The target is a MoaD/ThiS family protein from Nitrospirales, possibly a single domain of it, and the binder is a nanobody.

Target sequence: MVTVLLFGQSLKDIVGASELQFEITEGTTLKSLIDAHPDPLEGLMTFLAKSEVLVTVNRKVAVIDSPIRDGDTIKLTHQTNPIFDGARWHNP

Starting nanobody: EVQLVESGGGLVQAGESLRLSCAASGSISTFGSVGWYRQPPGKQREGVAAIIGKGHKEYAESVKGRFAISKANAKNTVYLQMNSLRPEDTAVYYCKVEYRYRDYWGQGTQVTVSS

Co-folded model of the target and the binder:
């Protein structure tokens, strides 16, 4: 089981919660965890793809391809951009 | 495959309101994002408004305070309420959804705002 913590109102609005727990298997990454749980996690990839989210696994900076293991705490923190330029969810 | 059909466009006077609708063939509660784009005459398509995930809303700076995006998951429909319309809002408006890393687009609906 892993714990996912969401910091920042945007991420909480995307997911509908501030803390979630998931069962995982060996070889799980943050990306594969999100792909496996589109409700509630699907919208997170939009922000993660734009590098607007600081990802940590057990307080160490990580990326979406980082491995995650049973008992890990994953923290996602949105780094706010105050101006919407019409491209926030687009892949550059 | 997701299919999208826009409706509600038309010709209006500056200062009036329109409400656009986008009916989706899939369950919109599972989409990564739903949103509206527009293409003004002679310009590139630009983002207008989006809902990302369950409820995170974003707007282009030029429409903040005038436009409101919403969705009704039970009706598989996305809405764009457009208030205080200006001639520069004249464009073809497109509904777009992102599902499983793919973008799906509607056919577009014309909005024309006369002064």
């Amino acid at each position: 089981m892993v714990t996912v913590l969401l910091f920042g109102q945007s991420l909480k609005d995307i997911v509908g919660a501030s803390e979630l727990q998931f069962e995982i298997t060996e070889g799980t990454t943050l990306k594969s965890l999100i792909d496996a749980h589109p409700d509630p996690l699907e919208g997170l990839m939009t922000f993660l793809a734009k590098s607007e989210v600081l990802v940590t696994v057990n307080r160490k900076v990580a990326v979406i391809d980082s491995p995650i293991r049973d008992g890990d705490t994953i923290k996602l923190t949105h780094q706010t951009n105050p101006i919407f330029d019409g491209a926030r969810w687009h892949n550059p | 495959e997701v299919q999208l059909v826009e409706s509600g466009g038309g010709l209006v006077q500056a200062g009036e309101s329109l409400r656009l609708s986008c009916a989706a063939s899939g369950s919109i509660s599972t989409f990564g994002s739903v949103g509206w784009y527009r293409q003004p005459p002679g310009k590139q398509r630009e983002g207008v408004a989006a809902i990302i995930g369950k409820g995170h809303k974003e707007y282009a700076e030029s429409v903040k305070g005038r436009f409101a995006i919403s969705k009704a998951n039970a009706k598989n429909t996305v809405y764009l309420q457009m208030n205080s319309l200006r001639p520069e809002d004249t464009a073809v408006y497109y509904c777009k959804v992102e599902y499983r890393y793919r973008d799906y687009w509607g056919q577009g609906t014309q909005v024309t705002v006369s002064s």

The site combines helical target residues, including D13, I14, D35, E42, G43, T46 and F47, with loop residues such as P38, D39 and P40, so it offers both greasy and acidic surfaces. Numbering runs sequentially along each chain, without an antibody scheme. All structures and binding outcomes here are computed predictions, not measurements. Each design applies its swaps to the nanobody that is the best design so far and is compared with it.

In CDR2, I52 rests against target I14, G43, T46 and F47. What would you expect I52→Y to do to binding, if anything?

Result: Probably weaken it greatly. No reliable bound arrangement emerges, and tyrosine may be too bulky for this spot.

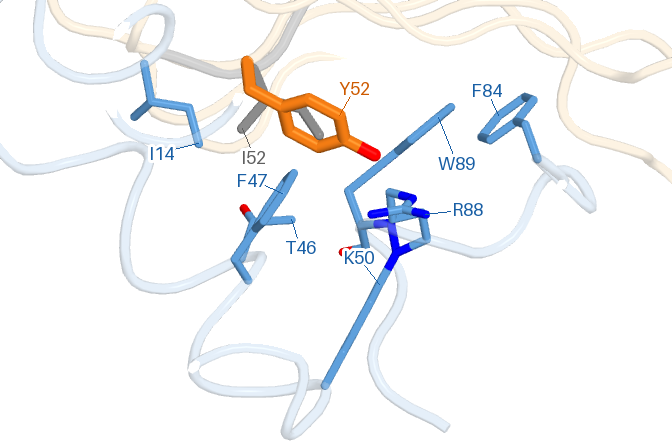
I52→Y overlaid on the earlier pose near target I14, T46 and F47, with old side chains gray, new ones orange and target residues blue throughout. Only one of the repeated predictions is pictured each time, with dashes for its possible hydrogen bonds; the text follows the consensus of the predictions, so the two can differ.

In CDR3, E98 hydrogen-bonds to target T46. What verdict describes the predicted effect of E98→N?

Result: None. Asparagine makes no lasting contact, so that hydrogen bond seems dispensable. The starting design stays.

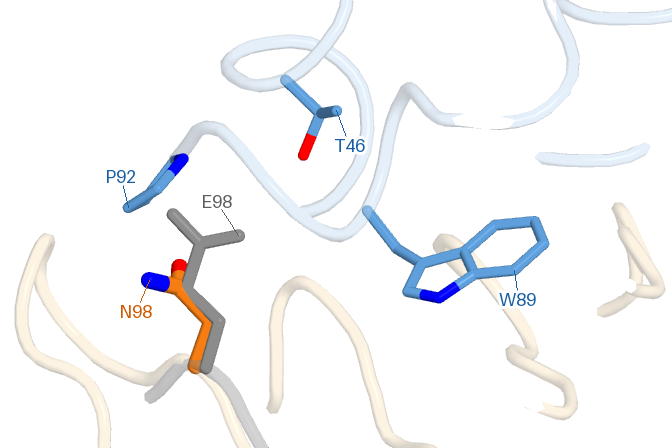
E98→N with target T46, W89 and P92.

Y59, in CDR2, has no steady contact with the target. Would you sort Y59→I as a predicted stronger binder, weaker binder or no change?

Result: Stronger binder, by prediction, and the swap is kept. Isoleucine makes no steady contact either, and the binder's K54 stops packing on target I14, so the contacts do not explain the gain.

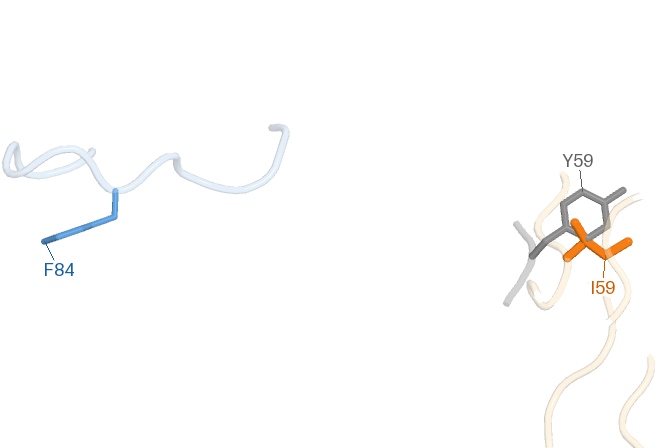
Y59→I with target F84.

G32, in CDR1, grazes target E42 and G43. Y101, in CDR3, hydrogen-bonds to target K31 and D35 and lies against both and M45. Do G32→D and Y101→K together make a weaker or stronger predicted partner?

Result: Much weaker, it appears, with no dependable pose. Aspartate could repel target E42 and lysine could repel target K31, but this design cannot separate the two.

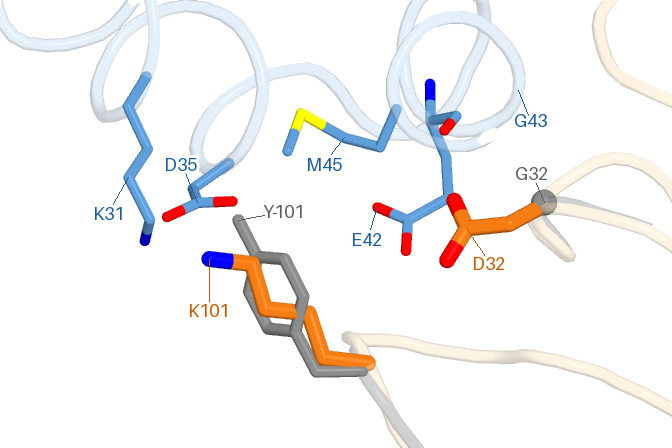
G32→D and Y101→K overlaid on the earlier pose near target K31, D35, E42, G43 and M45.

G55, in CDR2, shares a backbone hydrogen bond with target D13, while E98 now only brushes target T46. What would you expect from G55→R with E98→N?

Result: Probably stronger binding, and both swaps carry forward. R55 keeps the backbone bond and adds packing and a salt bridge to D13, which the binder's H56 now touches too. N98 has no steady contact and was neutral alone earlier, so arginine's charge pairing is the likelier cause.

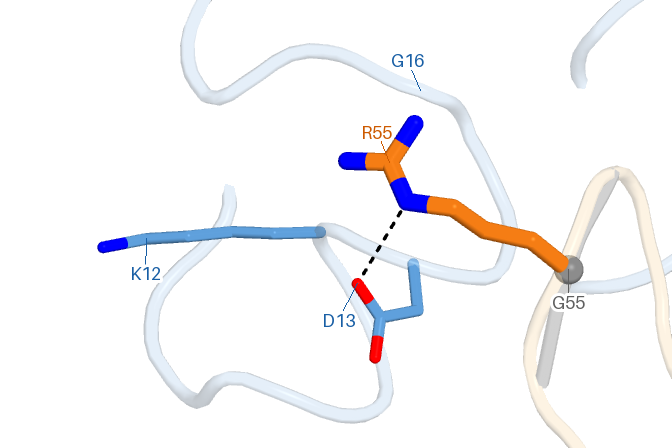
G55→R with target K12, D13 and G16.

Y101 now hydrogen-bonds to target D35 and leans on M45. What is the predicted effect of Y101→K alone?

Result: None, and tyrosine stays. Lysine gives up those contacts and sits near the like-charged target K31, yet is tolerated. That points to G32→D as the trouble in the earlier pair, although the background has changed.

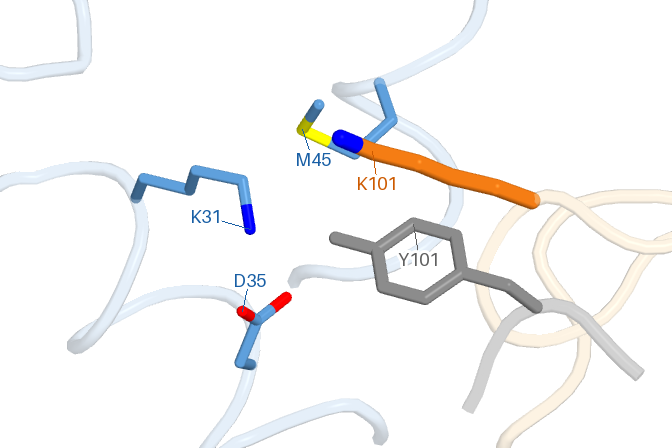
Y101→K with target K31, D35 and M45.

H56, in CDR2, nestles against target S10, D13, I14 and F47. Which prediction fits H56→T: stronger, weaker or unchanged?

Result: A far weaker predicted binder, with no trustworthy pose. Threonine is perhaps too short to cover the surface that the histidine ring does.

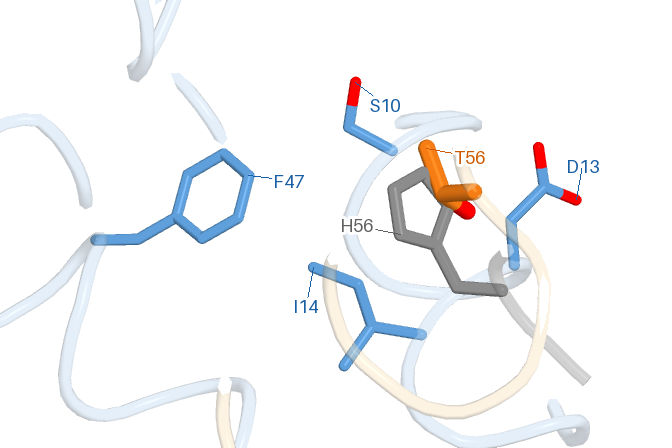
H56→T with target S10, D13, I14 and F47.

H56→I puts a greasier side chain at that same spot. Is it a weaker or stronger predicted partner?

Result: Far weaker, it appears, again without a settled pose. Both replacements branch near the backbone and lack a flat ring, so shape may matter more than greasiness.

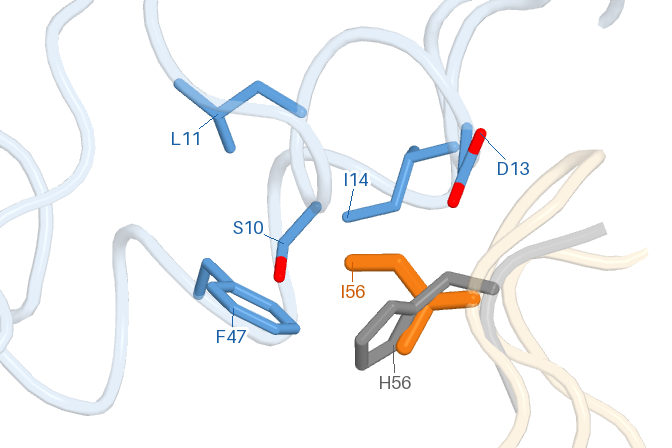
H56→I overlaid on the earlier pose near target S10, L11, D13, I14 and F47.

I52 still sits against target I14, G43, T46 and F47. What would you expect I52→K to do?

Result: Probably weaken binding sharply, as no convincing complex forms. Lysine would bury a charge in a largely nonpolar patch and, like tyrosine, reaches farther than isoleucine.

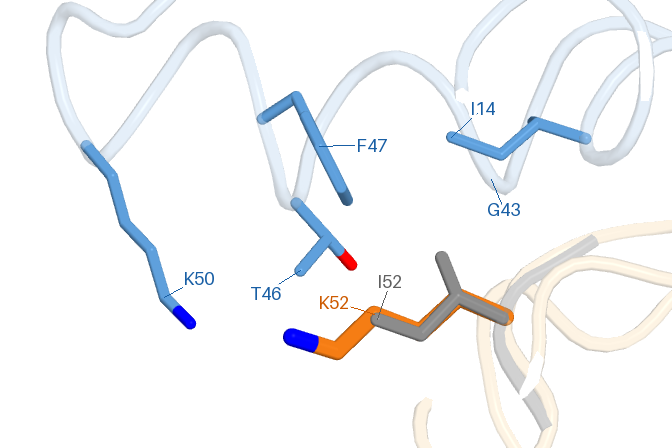
I52→K overlaid on the earlier pose near target I14, G43, T46, F47 and K50.

S29, in CDR1, hydrogen-bonds to target D39. What verdict sums up the predicted effect of S29→H?

Result: None, so serine remains. Histidine packs against D39 instead, and the binder's K54 gains contact with target G16, apparently an even trade.

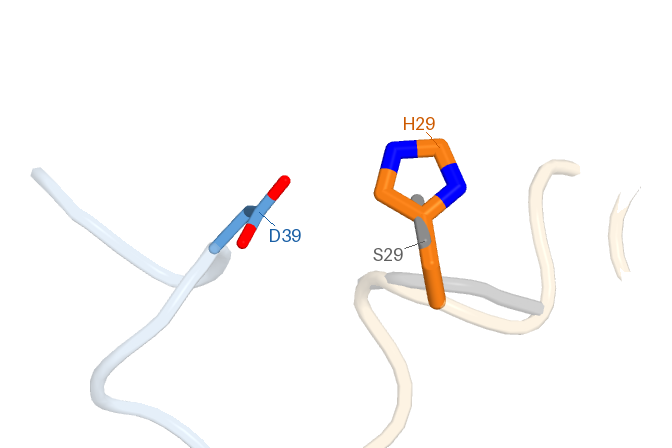
S29→H with target D39.

R100, in CDR3, hydrogen-bonds to the backbone of target D35 and, through its own backbone, to E42. Does R100→Y belong under stronger, weaker or unchanged predicted binding?

Result: Weaker, by prediction. Tyrosine keeps the E42 bond and lies on D35 and P38, but loses the bond to D35. Arginine's positive charge may also suit these acidic surroundings better.

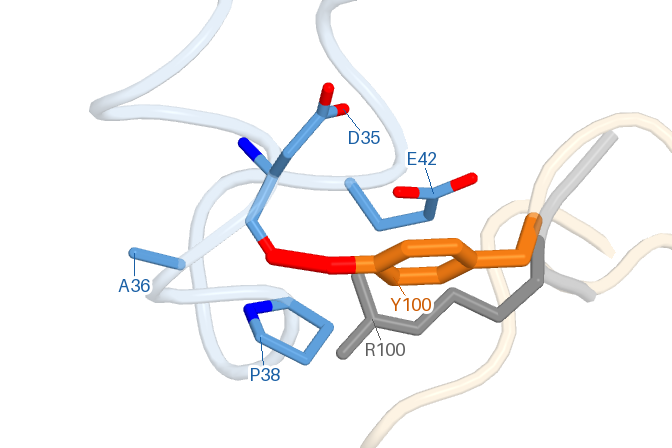
R100→Y with target D35, A36, P38 and E42, the old binder overlaid on the new pose.

T30, in CDR1, touches target P38. Is the T30→L variant a weaker or stronger predicted partner?

Result: Apparently neither, and it is set aside. Leucine reaches both P38 and D39, but the binder's S29 loses its hydrogen bond to D39, which may cancel any benefit.

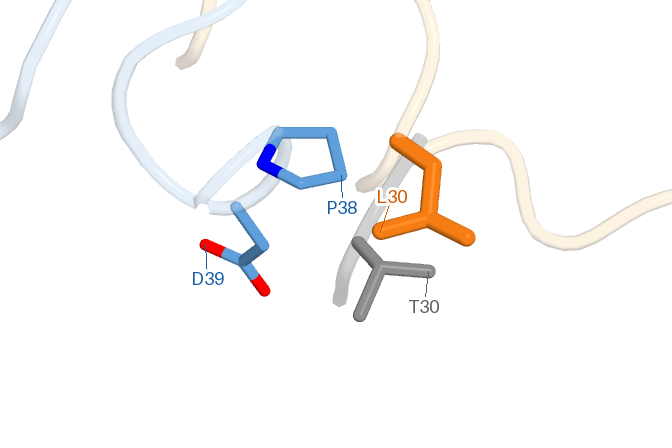
T30→L with target P38 and D39.

The binder's F31, in CDR1, makes only glancing contact with target E42. What would you expect F31→Y to do?

Result: Probably nothing, and phenylalanine stays. Tyrosine touches E42 just as lightly, its hydroxyl seemingly finding no partner.

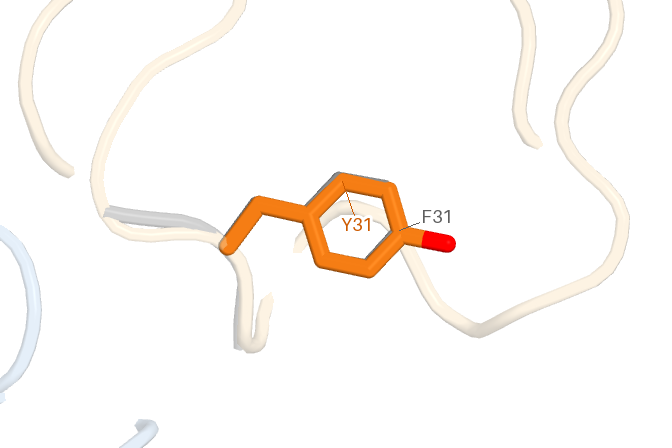
F31→Y, with the old binder overlaid on the new pose and no target residue near enough to draw.

G32 skims target E42, G43 and T46, and R100 still bonds to target D35 and E42. What is predicted for G32→F with R100→E?

Result: Decline, and a large one, with no credible pose. A ring may not fit where glycine sits, and glutamate would face acidic neighbors. Either could be responsible.

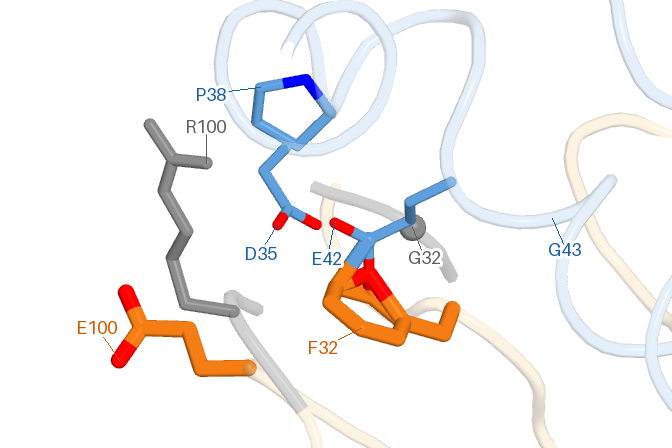
G32→F and R100→E with target D35, P38, E42 and G43.

G53, in CDR2, lightly touches target I14 and G43, while N98 has no lasting contact. Would you file G53→E with N98→I as stronger, weaker or unchanged in predicted binding?

Result: A much weaker predicted binder, with no clear bound arrangement. Glutamate may crowd the target's helix, though the isoleucine cannot be ruled out.

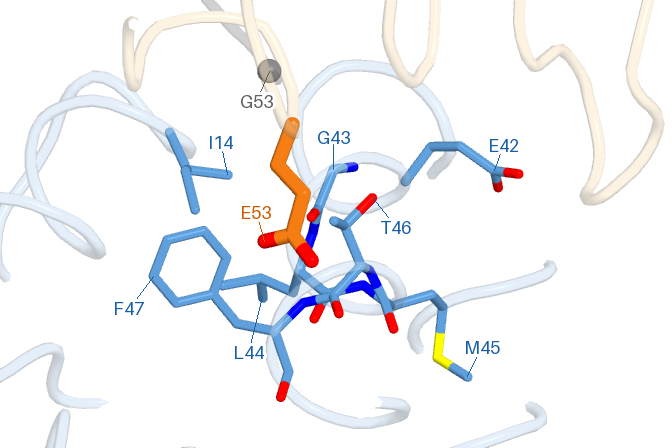
G53→E overlaid on the earlier pose near target I14, E42, G43, T46 and F47.

The binder's F31 still just grazes target E42. Does F31→L make a weaker or stronger predicted partner?

Result: Much stronger, it appears, and this becomes the best design so far. Leucine itself makes no steady contact, but its neighbors rearrange. The binder's S33 now hydrogen-bonds to E42 through both backbone and side chain, and N98 packs on E42, while S29 and R100 lose their hydrogen bonds to the target. Removing the aromatic ring, which tyrosine retained, may let CDR1 settle differently.

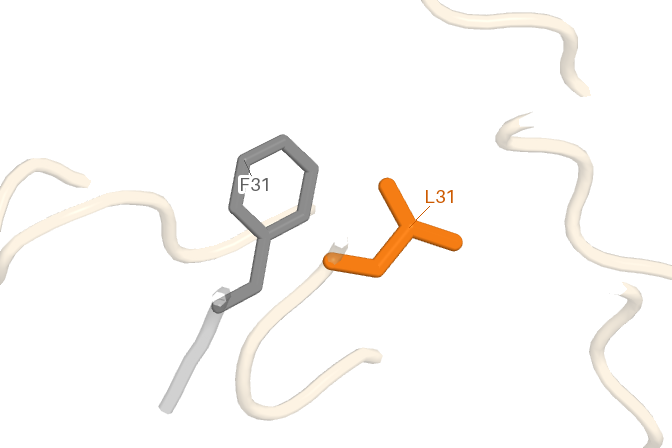
F31→L, with the old binder overlaid on the new pose and no target residue near enough to draw.

G32 now brushes target E42, and I52 rests on target I14, G43 and T46. What would you expect from G32→V with I52→G?

Result: Probably far weaker binding, with no reliable pose. Glycine removes a nonpolar contact and valine adds bulk where there may be little room, but their shares are unknown.

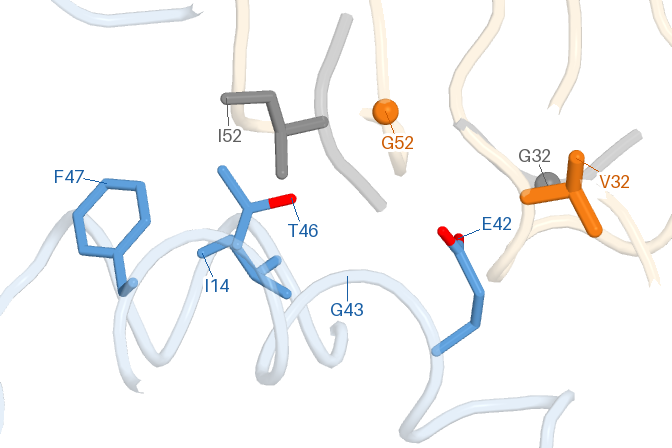
G32→V and I52→G overlaid on the earlier pose near target I14, E42, G43, T46 and F47.

Y101 now hydrogen-bonds to the backbone of target I34 and lies against I34, D35, P38 and E42. What verdict fits the predicted effect of Y101→F?

Result: None, so tyrosine is retained. Phenylalanine keeps the same packing without the hydrogen bond, suggesting that the hydroxyl adds little.

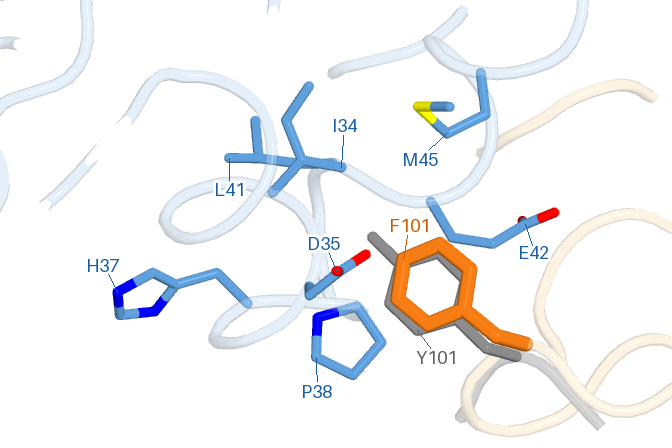
Y101→F with target I34, D35, P38 and E42.

With Y101 making those same contacts, where does Y101→D fall: stronger, weaker or unchanged predicted binding?

Result: Weaker, by prediction. Aspartate holds no steady contact, and the binder's E58 and R100 lose their packing on target W89 and P38, respectively. Since lysine was tolerated earlier, the likely problem is a short, negative side chain near target D35 and E42, beyond simply losing the ring.

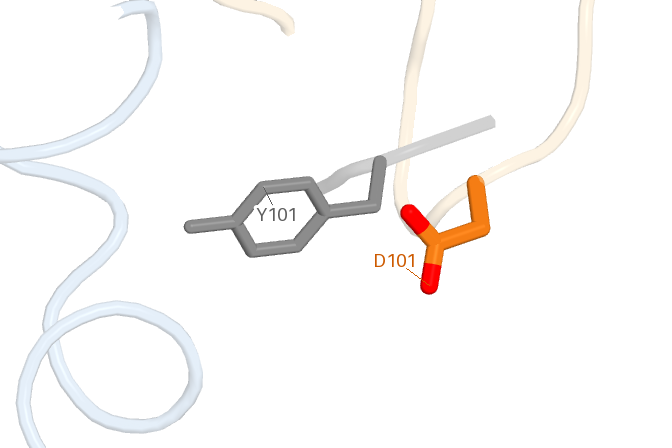
Y101→D, with the old binder overlaid on the new pose and no target residue near enough to draw.

The best design overall carries F31→L, G55→R, Y59→I and E98→N. It is predicted to bind far better than the start, with a confidently modelled interface.

Final nanobody: EVQLVESGGGLVQAGESLRLSCAASGSISTLGSVGWYRQPPGKQREGVAAIIGKRHKEIAESVKGRFAISKANAKNTVYLQMNSLRPEDTAVYYCKVNYRYRDYWGQGTQVTVSS

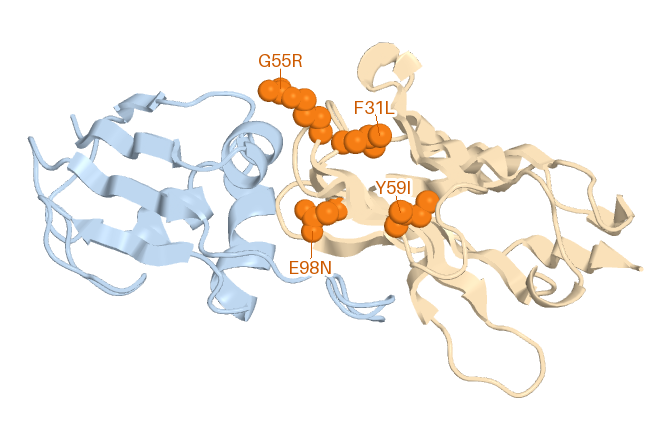
The final complex, with the target pale blue, the binder pale orange and side chains that differ from the start as orange spheres.

The predictions favor a binder anchored by CDR2, with a compact nonpolar I52 against target I14, G43 and T46, and the ring of H56 against target S10, D13, I14 and F47. Beside them, positive K54 and R55 pair with target D39 and D13, and their backbones bond to I14 and D13. They also favor leucine over an aromatic residue at binder position 31, with S33 bonding to target E42, and isoleucine over tyrosine at 59. Arginine is preferred to tyrosine at 100, while either tyrosine or phenylalanine at 101 covers target I34, D35, P38 and E42. Further modelled contacts, never probed directly, join the binder's E58 to target R88 and W89, and framework Y37 and W105 to target N91 and P92.

The predictions argue against bulk or charge at binder position 52, branched replacements for H56, and aspartate at 101. Glycines 32 and 53 look safest left alone, although they were only changed alongside other residues.